Binder variants against a DUF3168 domain-containing protein

The target is a DUF3168 domain-containing protein from Mycobacteriales, with the sequence: MARSVVAAARAVAVSGLPGVPVSQRVTSAPPRFVRISRAGGPRDRYIDRALILVECYASTAAGAPDGPQAEADATALLDAFEVAASGGPWAGLWVSDWEPGGLVDYENPQYPKHSRFQFTGTLFVLRI

The starting binder is: SSLIDKMSPEELKDTQAFVRMFVTLRKKAEAQGNTARADALRAMLADISTKNPAIYEVYLVMNQ

Structure prediction before any mutation:
């Protein structure tokens, strides 16, 4: 399997929210979880400028949407990506930079018991 | 130089973007006092130069 930039982004997110499930594909919906996917972005011979979508989901102990927790989680992950942008290997790939996009409060009707805060950003990964 | 002259315009553009980002990362590490990271970036450039000397030639032109 070719090296995956989303796997690197997942590794960054795991480091930023220890103990919170982070996945590319959601198979369950625990009270807190994170989905990471690639939303696009160009790649050239040496650099992958991957546009990453990060979705932070949270519900209360009572099973209702938890907006404050979802926002806190998304903010913590934005900080984690800023730290990762100082460089180094993540999942065997060299992350060289990060350009954050906007943070959006946007409910997902497939998960009515969760609030979702999401953001995009460009993760710069060396293809060498 | 002969190596740069053999690059397509697209290849040259990609190489220049890579070199520019690499130099930016090294300068950022130096400004942060992170000598270990700056040294790792220099070692990476040396390794890349043995595998793709055209990249190193572009680096020299852009930095001199």
């Amino acid at each position: 399997m070719a090296r995956s930039v989303v796997a690197a982004a997942r590794a960054v997110a795991v480091s930023g929210l220890p103990g919170v499930p982070v996945s590319q594909r959601v198979t369950s919906a625990p009270p807190r979880f994170v989905r990471i996917s690639r939303a696009g972005g160009p790649r050239d011979r040496y650099i992958d400028r991957a546009l990453i979508l990060v979705e932070c989901y949270a519900s209360t102990a009572a099973g209702a949407p938890d907006g404050p927790q979802a926002e806190a989680d998304a903010t913590a992950l934005l900080d984690a990506f800023e730290v990762a942008a100082s460089g180094g290997p993540w999942a065997g790939l060299w992350v060289s930079d990060w350009e954050p996009g906007g943070l959006v409060d946007y409910e997902n009707p497939q998960y009515p018991k969760h609030s979702r805060f999401q953001f995009t950003g460009t993760l710069f990964v060396l293809r060498i | 130089s002969s190596l740069i002259d053999k690059m397509s315009p697209e290849e040259l553009k990609d190489t220049q973007a890579f070199v520019r980002m690499f130099v930016t990362l090294r300068k950022k590490a130096e400004a942060q006092g992170n000598t270990a990271r700056a040294d790792a970036l220099r070692a990476m450039l040396a390794d890349i130069s043995t595998k793709n000397p055209a990249i190193y030639e572009v680096y020299l032109v852009m930095n001199q």

All structures, and all judgments of whether a swap raises, lowers or preserves binding, are computed rather than measured.

Step 1 makes the swap D14N in helix 2 of the binder, replacing an acid with a neutral amide. The starting design cannot be placed reliably on the target, so D14 has no known partners. If the binder takes on D14N, its engagement with the target will likely be impaired. The variant cannot be placed either, which leaves no contacts to explain the loss. The start remains the working design.

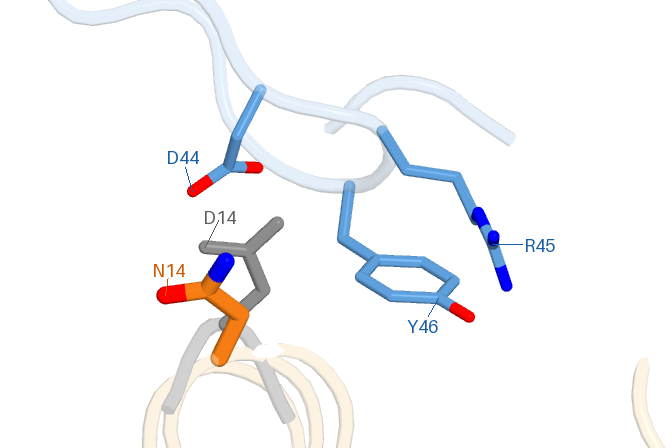
D14N near target D44, R45 and Y46, with the old side chain in gray, the new one in orange and target residues in blue. These views use one predicted model apiece and draw its polar contacts as dashes; the text goes by what most predictions agree on, which may be fewer bonds.

Step 2 tries F18W, enlarging an aromatic side chain in helix 2 whose contacts are likewise undefined. Binding drops, per the model. There is still no dependable pose from which to read a cause, and F18 stays.

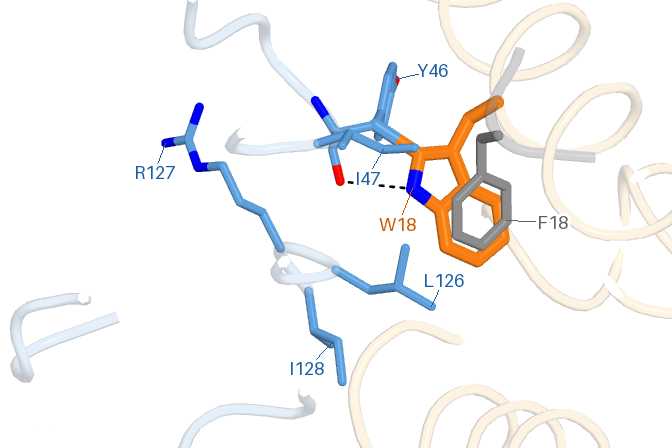
F18W with target Y46, I47, L126, R127 and I128.

Step 3 makes M44Q in helix 3, putting a polar amide in place of a methionine with no assignable contacts. The M44Q variant is predicted to engage the target far more strongly than the working design does. The binder now adopts a well-defined pose, in which Q44 lies against target W94 and L126 and hydrogen bonds to target S96 and the backbone of V95. Glutamine has about the reach of methionine, so it probably fills the space while also satisfying polar groups on the target's strand. M44Q enters the working design.

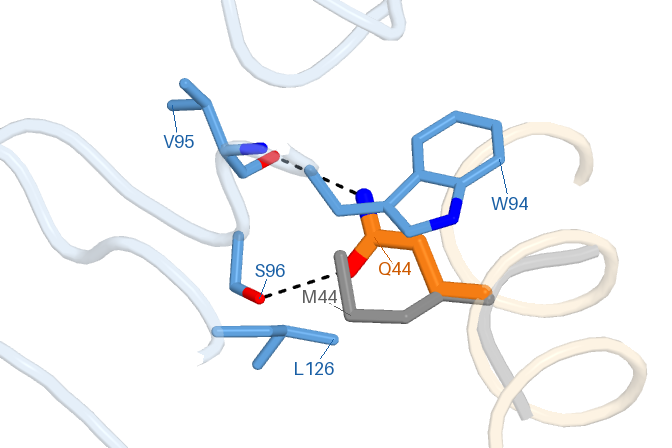
M44Q, with the old binder laid onto the new pose, beside target W94, V95, S96 and L126.

Step 4 makes A40N, one turn earlier in helix 3, where the alanine rests on target S86. With this swap, engagement is expected to be enhanced. N40 contacts target A85, S86 and G87 and hydrogen bonds to the backbones of A85 and G87. A target helix ends here, and a short amide plausibly suits the backbone groups left exposed. Elsewhere, binder E11 meets target R45 and binder I55 meets target I128. A40N is carried forward.

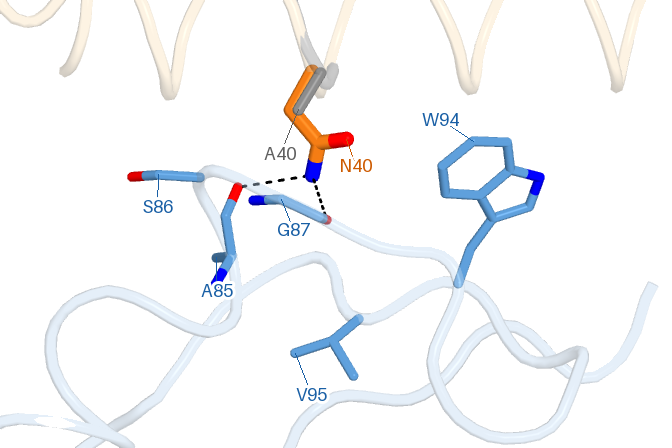
A40N with target A85, S86, G87, W94 and V95.

Step 5 combines F18L, M21H and N40S. In helix 2, F18 touches target Y46, L126 and I128, and M21 touches target I47, while N40 holds the target backbone at A85 and G87. Modelled binding holds steady. The pose shifts, with L18 against target Y46, I47 and I128, and H21 against target I47 and F124 and hydrogen bonded to target S96. S40 makes no lasting contact, and binder T15 loses its hold on target Y46. Gains and losses may cancel, but this step alone cannot separate them. The working design is unchanged.

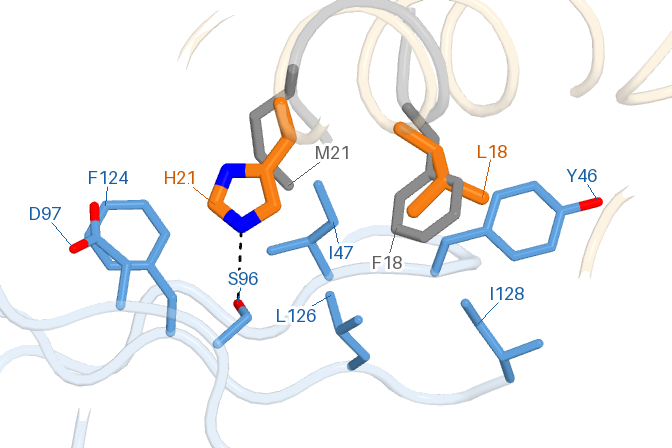
F18L and M21H with target Y46, I47, S96, F124, L126 and I128.

Step 6 takes M21H alone, replacing the methionine that leans on target I47. This variant is predicted to engage the target far less strongly than the working design does. H21 again reaches target I47, F124 and S96, but three contacts along helix 3 disappear: binder R37, N40 and L41 no longer pack against target A85, G87 and S96, respectively. Binder D14 also approaches the like-charged target D44. With F18 still present, accommodating the histidine ring may disturb the rest of the interface. The swap is set aside.

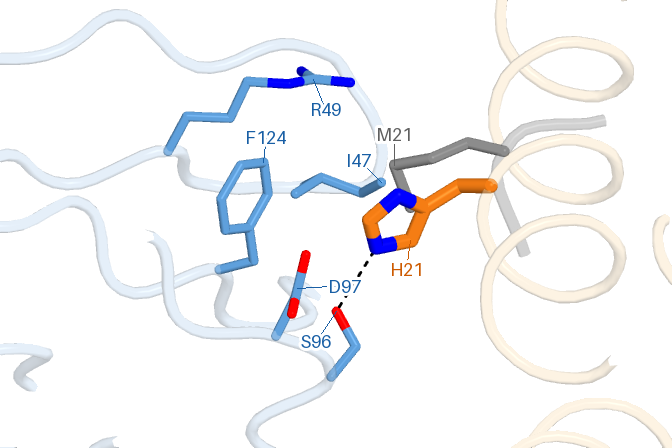
M21H with target I47, R49, S96, D97 and F124.

Step 7 makes L25H in helix 2, where the leucine covers target S96 and D97. If the binder takes on L25H, its predicted engagement is severely impaired. H25 keeps both contacts, adds target F124 and hydrogen bonds to target S96, while binder Q44 loses its own bond to that serine. One possible reason is that partly burying a polar ring costs more than the exchanged hydrogen bond repays. L25 stays.

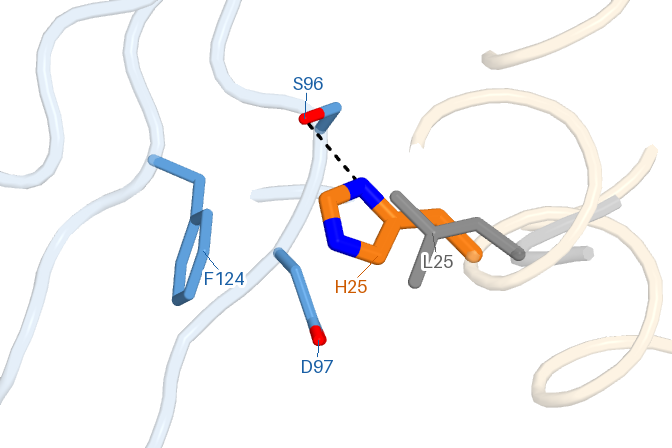
L25H with target S96, D97 and F124.

Step 8 tries F18L alone, removing the ring that touches target Y46, L126 and I128. Binding rises, per the model. L18 settles against target Y46 and I47. Nearby, binder T15 gives up target Y46, and binder D14 moves against both that tyrosine and the like-charged target D44. Since tryptophan fares worse than phenylalanine here and leucine fares better, the site seems to prefer a compact hydrophobic side chain. F18L joins M44Q and A40N in the working design.

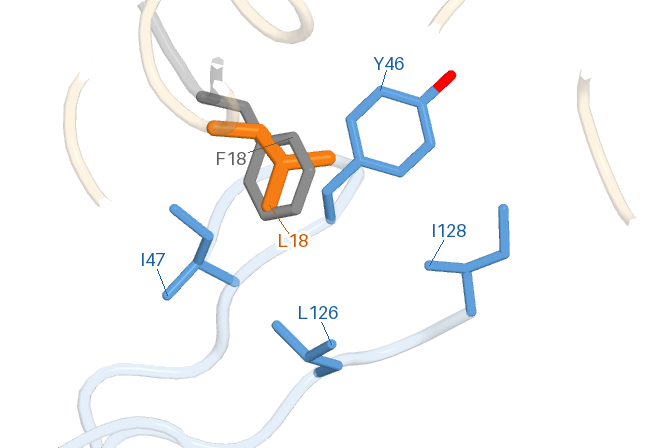
F18L with target Y46, I47, L126 and I128.

Step 9 combines T15Y and A17V in helix 2 with L41Y in helix 3. T15 and A17 only graze target Y46 and I47, respectively, and L41 sits on target S96. The variant is computed to engage the target much less strongly than the working design does. Y15 lies against target Y46, V17 finds no stable partner, and Y41 stays on target S96 while adding a hydrogen bond to its backbone. Binder E11 loses target R45. All three swaps add bulk, which may spoil the fit, but none can be blamed individually. None is kept.

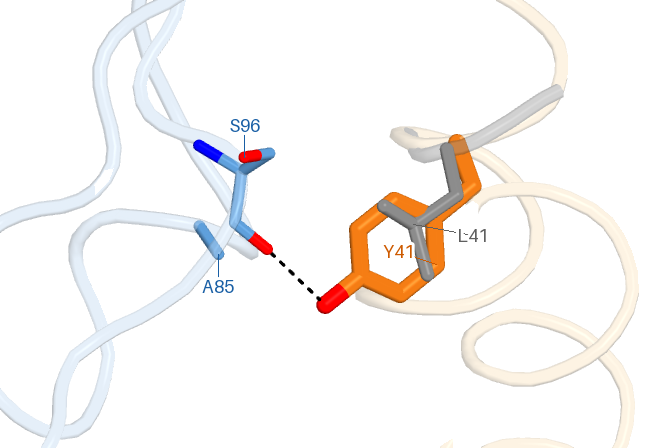
L41Y with target A85 and S96.

Step 10 makes I48W in helix 3, where the isoleucine meets target L126 and I128. With tryptophan here, engagement is expected to be greatly impaired. W48 touches the same two residues, so the larger ring gains no new partner, and binder M21 loses contact with target S96. The likely problem is too much volume for this hydrophobic patch. The working design keeps I48.

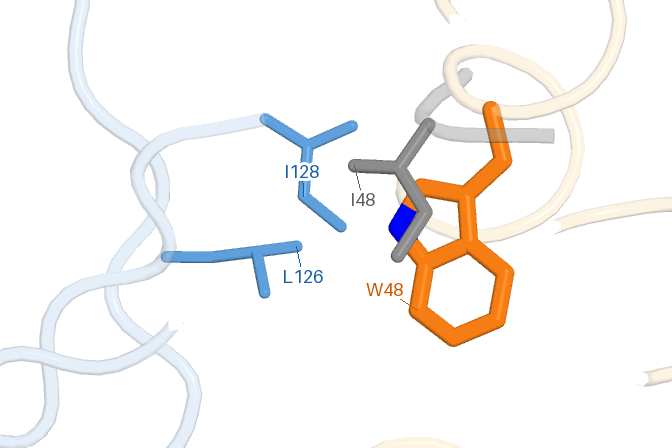
I48W with target L126 and I128.

Step 11 tries M21H with L18 now in place, starting from a methionine that touches target I47 and S96. Binding holds steady, per the model. H21 contacts target I47 and F124 and hydrogen bonds to target S96, while binder Q44 loses its bond to that serine. The contrast with step 6 suggests that the smaller residue at binder position 18, a helical turn away, makes histidine tolerable. This variant also differs from that of step 5 only in having N40 rather than S40, and it matches a better working design, which indirectly supports the asparagine. The swap is not adopted here.

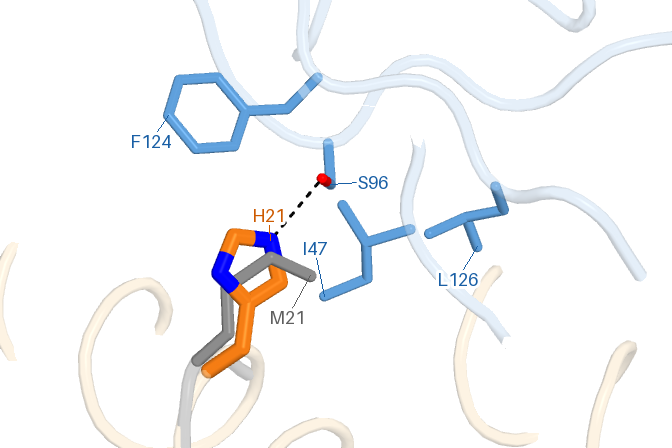
M21H with target I47, S96, F124 and L126.

Step 12 combines E11G and F22I in helix 2 with Q44F in helix 3. E11 touches target R45, F22 touches target L126, and Q44 lies on target W94 while hydrogen bonding to target S96 and the V95 backbone. The variant is predicted to engage the target far more weakly than the working design does, and it can no longer be placed reliably. Losing the glutamine is a natural suspect given step 3, although glycine may also loosen helix 2 and F22I is not tested separately. All three are dropped.

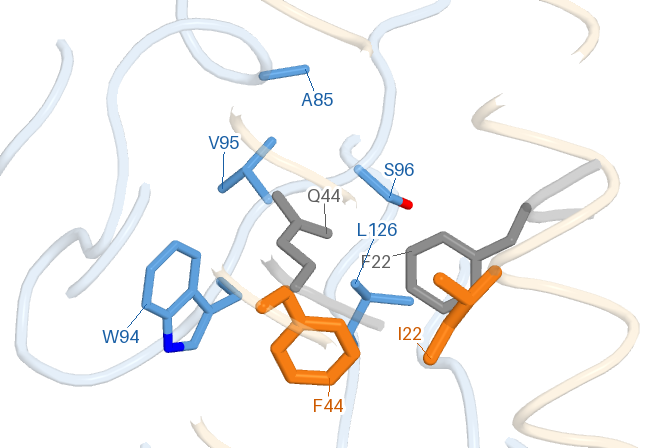
Q44F and F22I with target A85, W94, V95, S96 and L126.

Step 13 makes E10D, shortening a helix 2 acid that only brushes target R45. If the binder takes on E10D, its engagement will likely be preserved. D10 keeps the charge and the same marginal contact, so side chain length probably matters little at this edge of the interface. E10 stays.

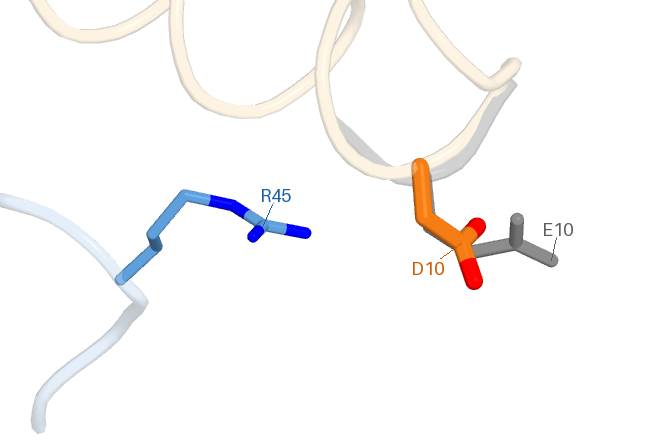
E10D with target R45.

Step 14 tries M21H, F22L and I48A together. M21 touches target I47 and S96, F22 touches target L126, and I48 touches target L126 and I128. Modelled binding rises. H21 packs against target I47 and F124 and hydrogen bonds to target S96, L22 keeps target L126, and A48 keeps only target I128. Binder Q44 now rests on target S96 without a hydrogen bond to it, and binder N40 again packs against target A85. M21H alone is neutral in this background, so the gain appears to need one or both of the smaller side chains, perhaps because they let the helices seat more comfortably. All three swaps enter the working design.

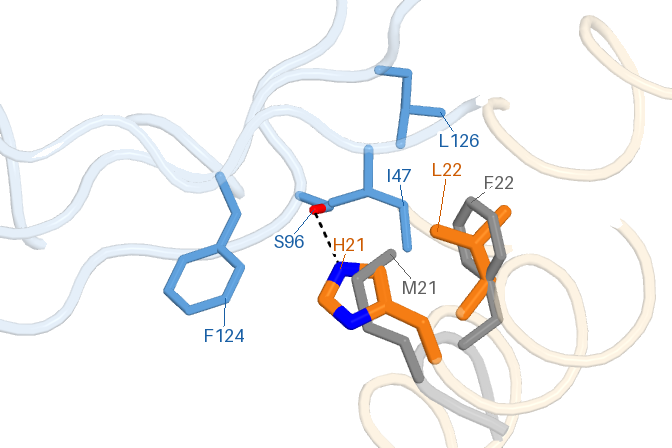
M21H and F22L with target I47, S96, F124 and L126.

Step 15 combines N34H, Q44L and N52R. In the binder's loops, N34 lightly touches target S86 and N52 hydrogen bonds to target Y46. Q44 contacts target W94, S96 and L126 and bonds to the V95 backbone. The variant is predicted to engage the target less strongly than the working design does. L44 keeps the packing but cannot make the backbone bond, R52 hardly reaches target Y46, and H34 has no persistent partner. Binder L22 also loses target L126, and binder R37 and N40 stop packing against target A85. The two missing hydrogen bonds are a plausible cause, though the swaps are not separated. None is carried forward.

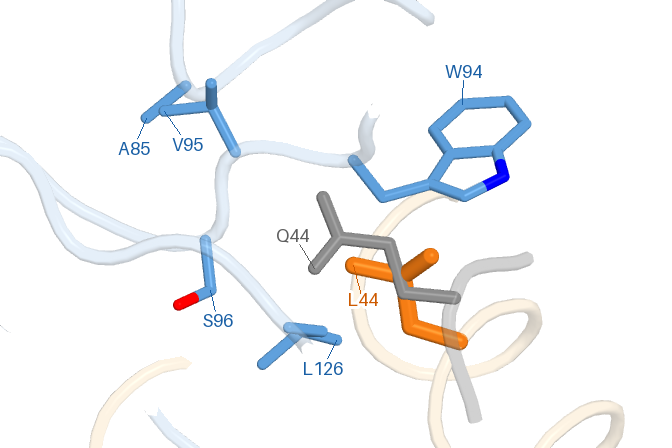
Q44L with target A85, W94, V95, S96 and L126.

Step 16 makes R37H in helix 3. The arginine lies on target A85, hydrogen bonds to the backbone of target S96 and forms a salt bridge with target D97. With R37H, engagement is expected to be preserved. H37 retains the packing and the backbone bond without the salt bridge, suggesting that the charge pair contributes little. The working design keeps R37.

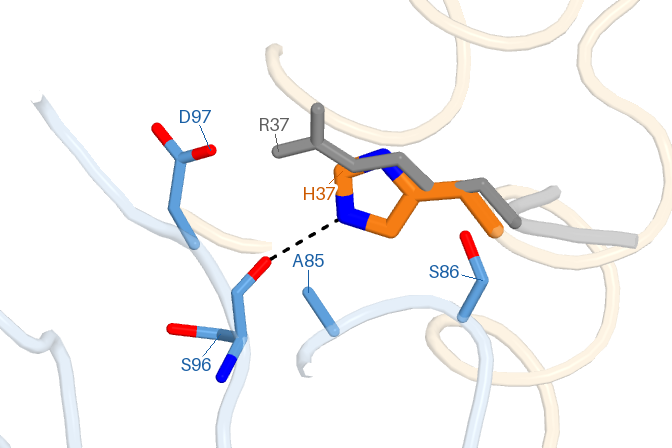
R37H with target A85, S86, S96 and D97.

The best design overall comes from step 14 and is predicted to bind far better than the start, with a confidently modelled interface. It carries F18L, M21H, F22L, A40N, M44Q and I48A, and its sequence is: SSLIDKMSPEELKDTQALVRHLVTLRKKAEAQGNTARADNLRAQLADASTKNPAIYEVYLVMNQ

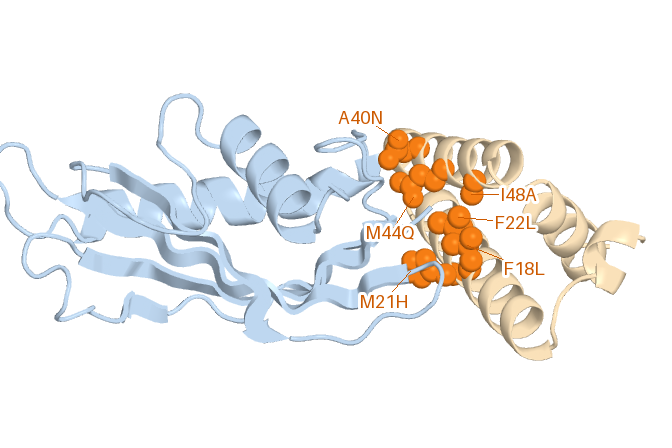
The whole final complex, with the target in pale blue, the binder in pale orange and the side chains that differ from the start as orange spheres.

Against this target, the predictions favor amides on helix 3 that hydrogen bond to the target's backbone. The strongest case is binder Q44, which bonds to target V95 while lying against W94, S96 and L126. Next is binder N40, which bonds to target A85 and G87. Supporting contacts come from binder L41 on target S96, binder D47 on target W94, and binder N52 and I55 on target Y46. Binder position 37 accepts arginine or histidine, and position 10 accepts either acid.

Around these polar anchors, the predictions favor modest hydrophobic side chains: leucine at binder position 18 against target Y46 and I47, and leucine at position 25 over target S96 and D97. Binder H21, L22 and A48 are favored as a set, facing target I47, S96, F124, L126 and I128. The choices to avoid in the binder are tryptophan at 18 or 48, histidine at 25, histidine at 21 alongside F18, and the combined enlargement of 15, 17 and 41. Nonpolar residues at binder position 44 also appear unfavorable, with direct evidence for methionine and evidence only from combined swaps for leucine and phenylalanine.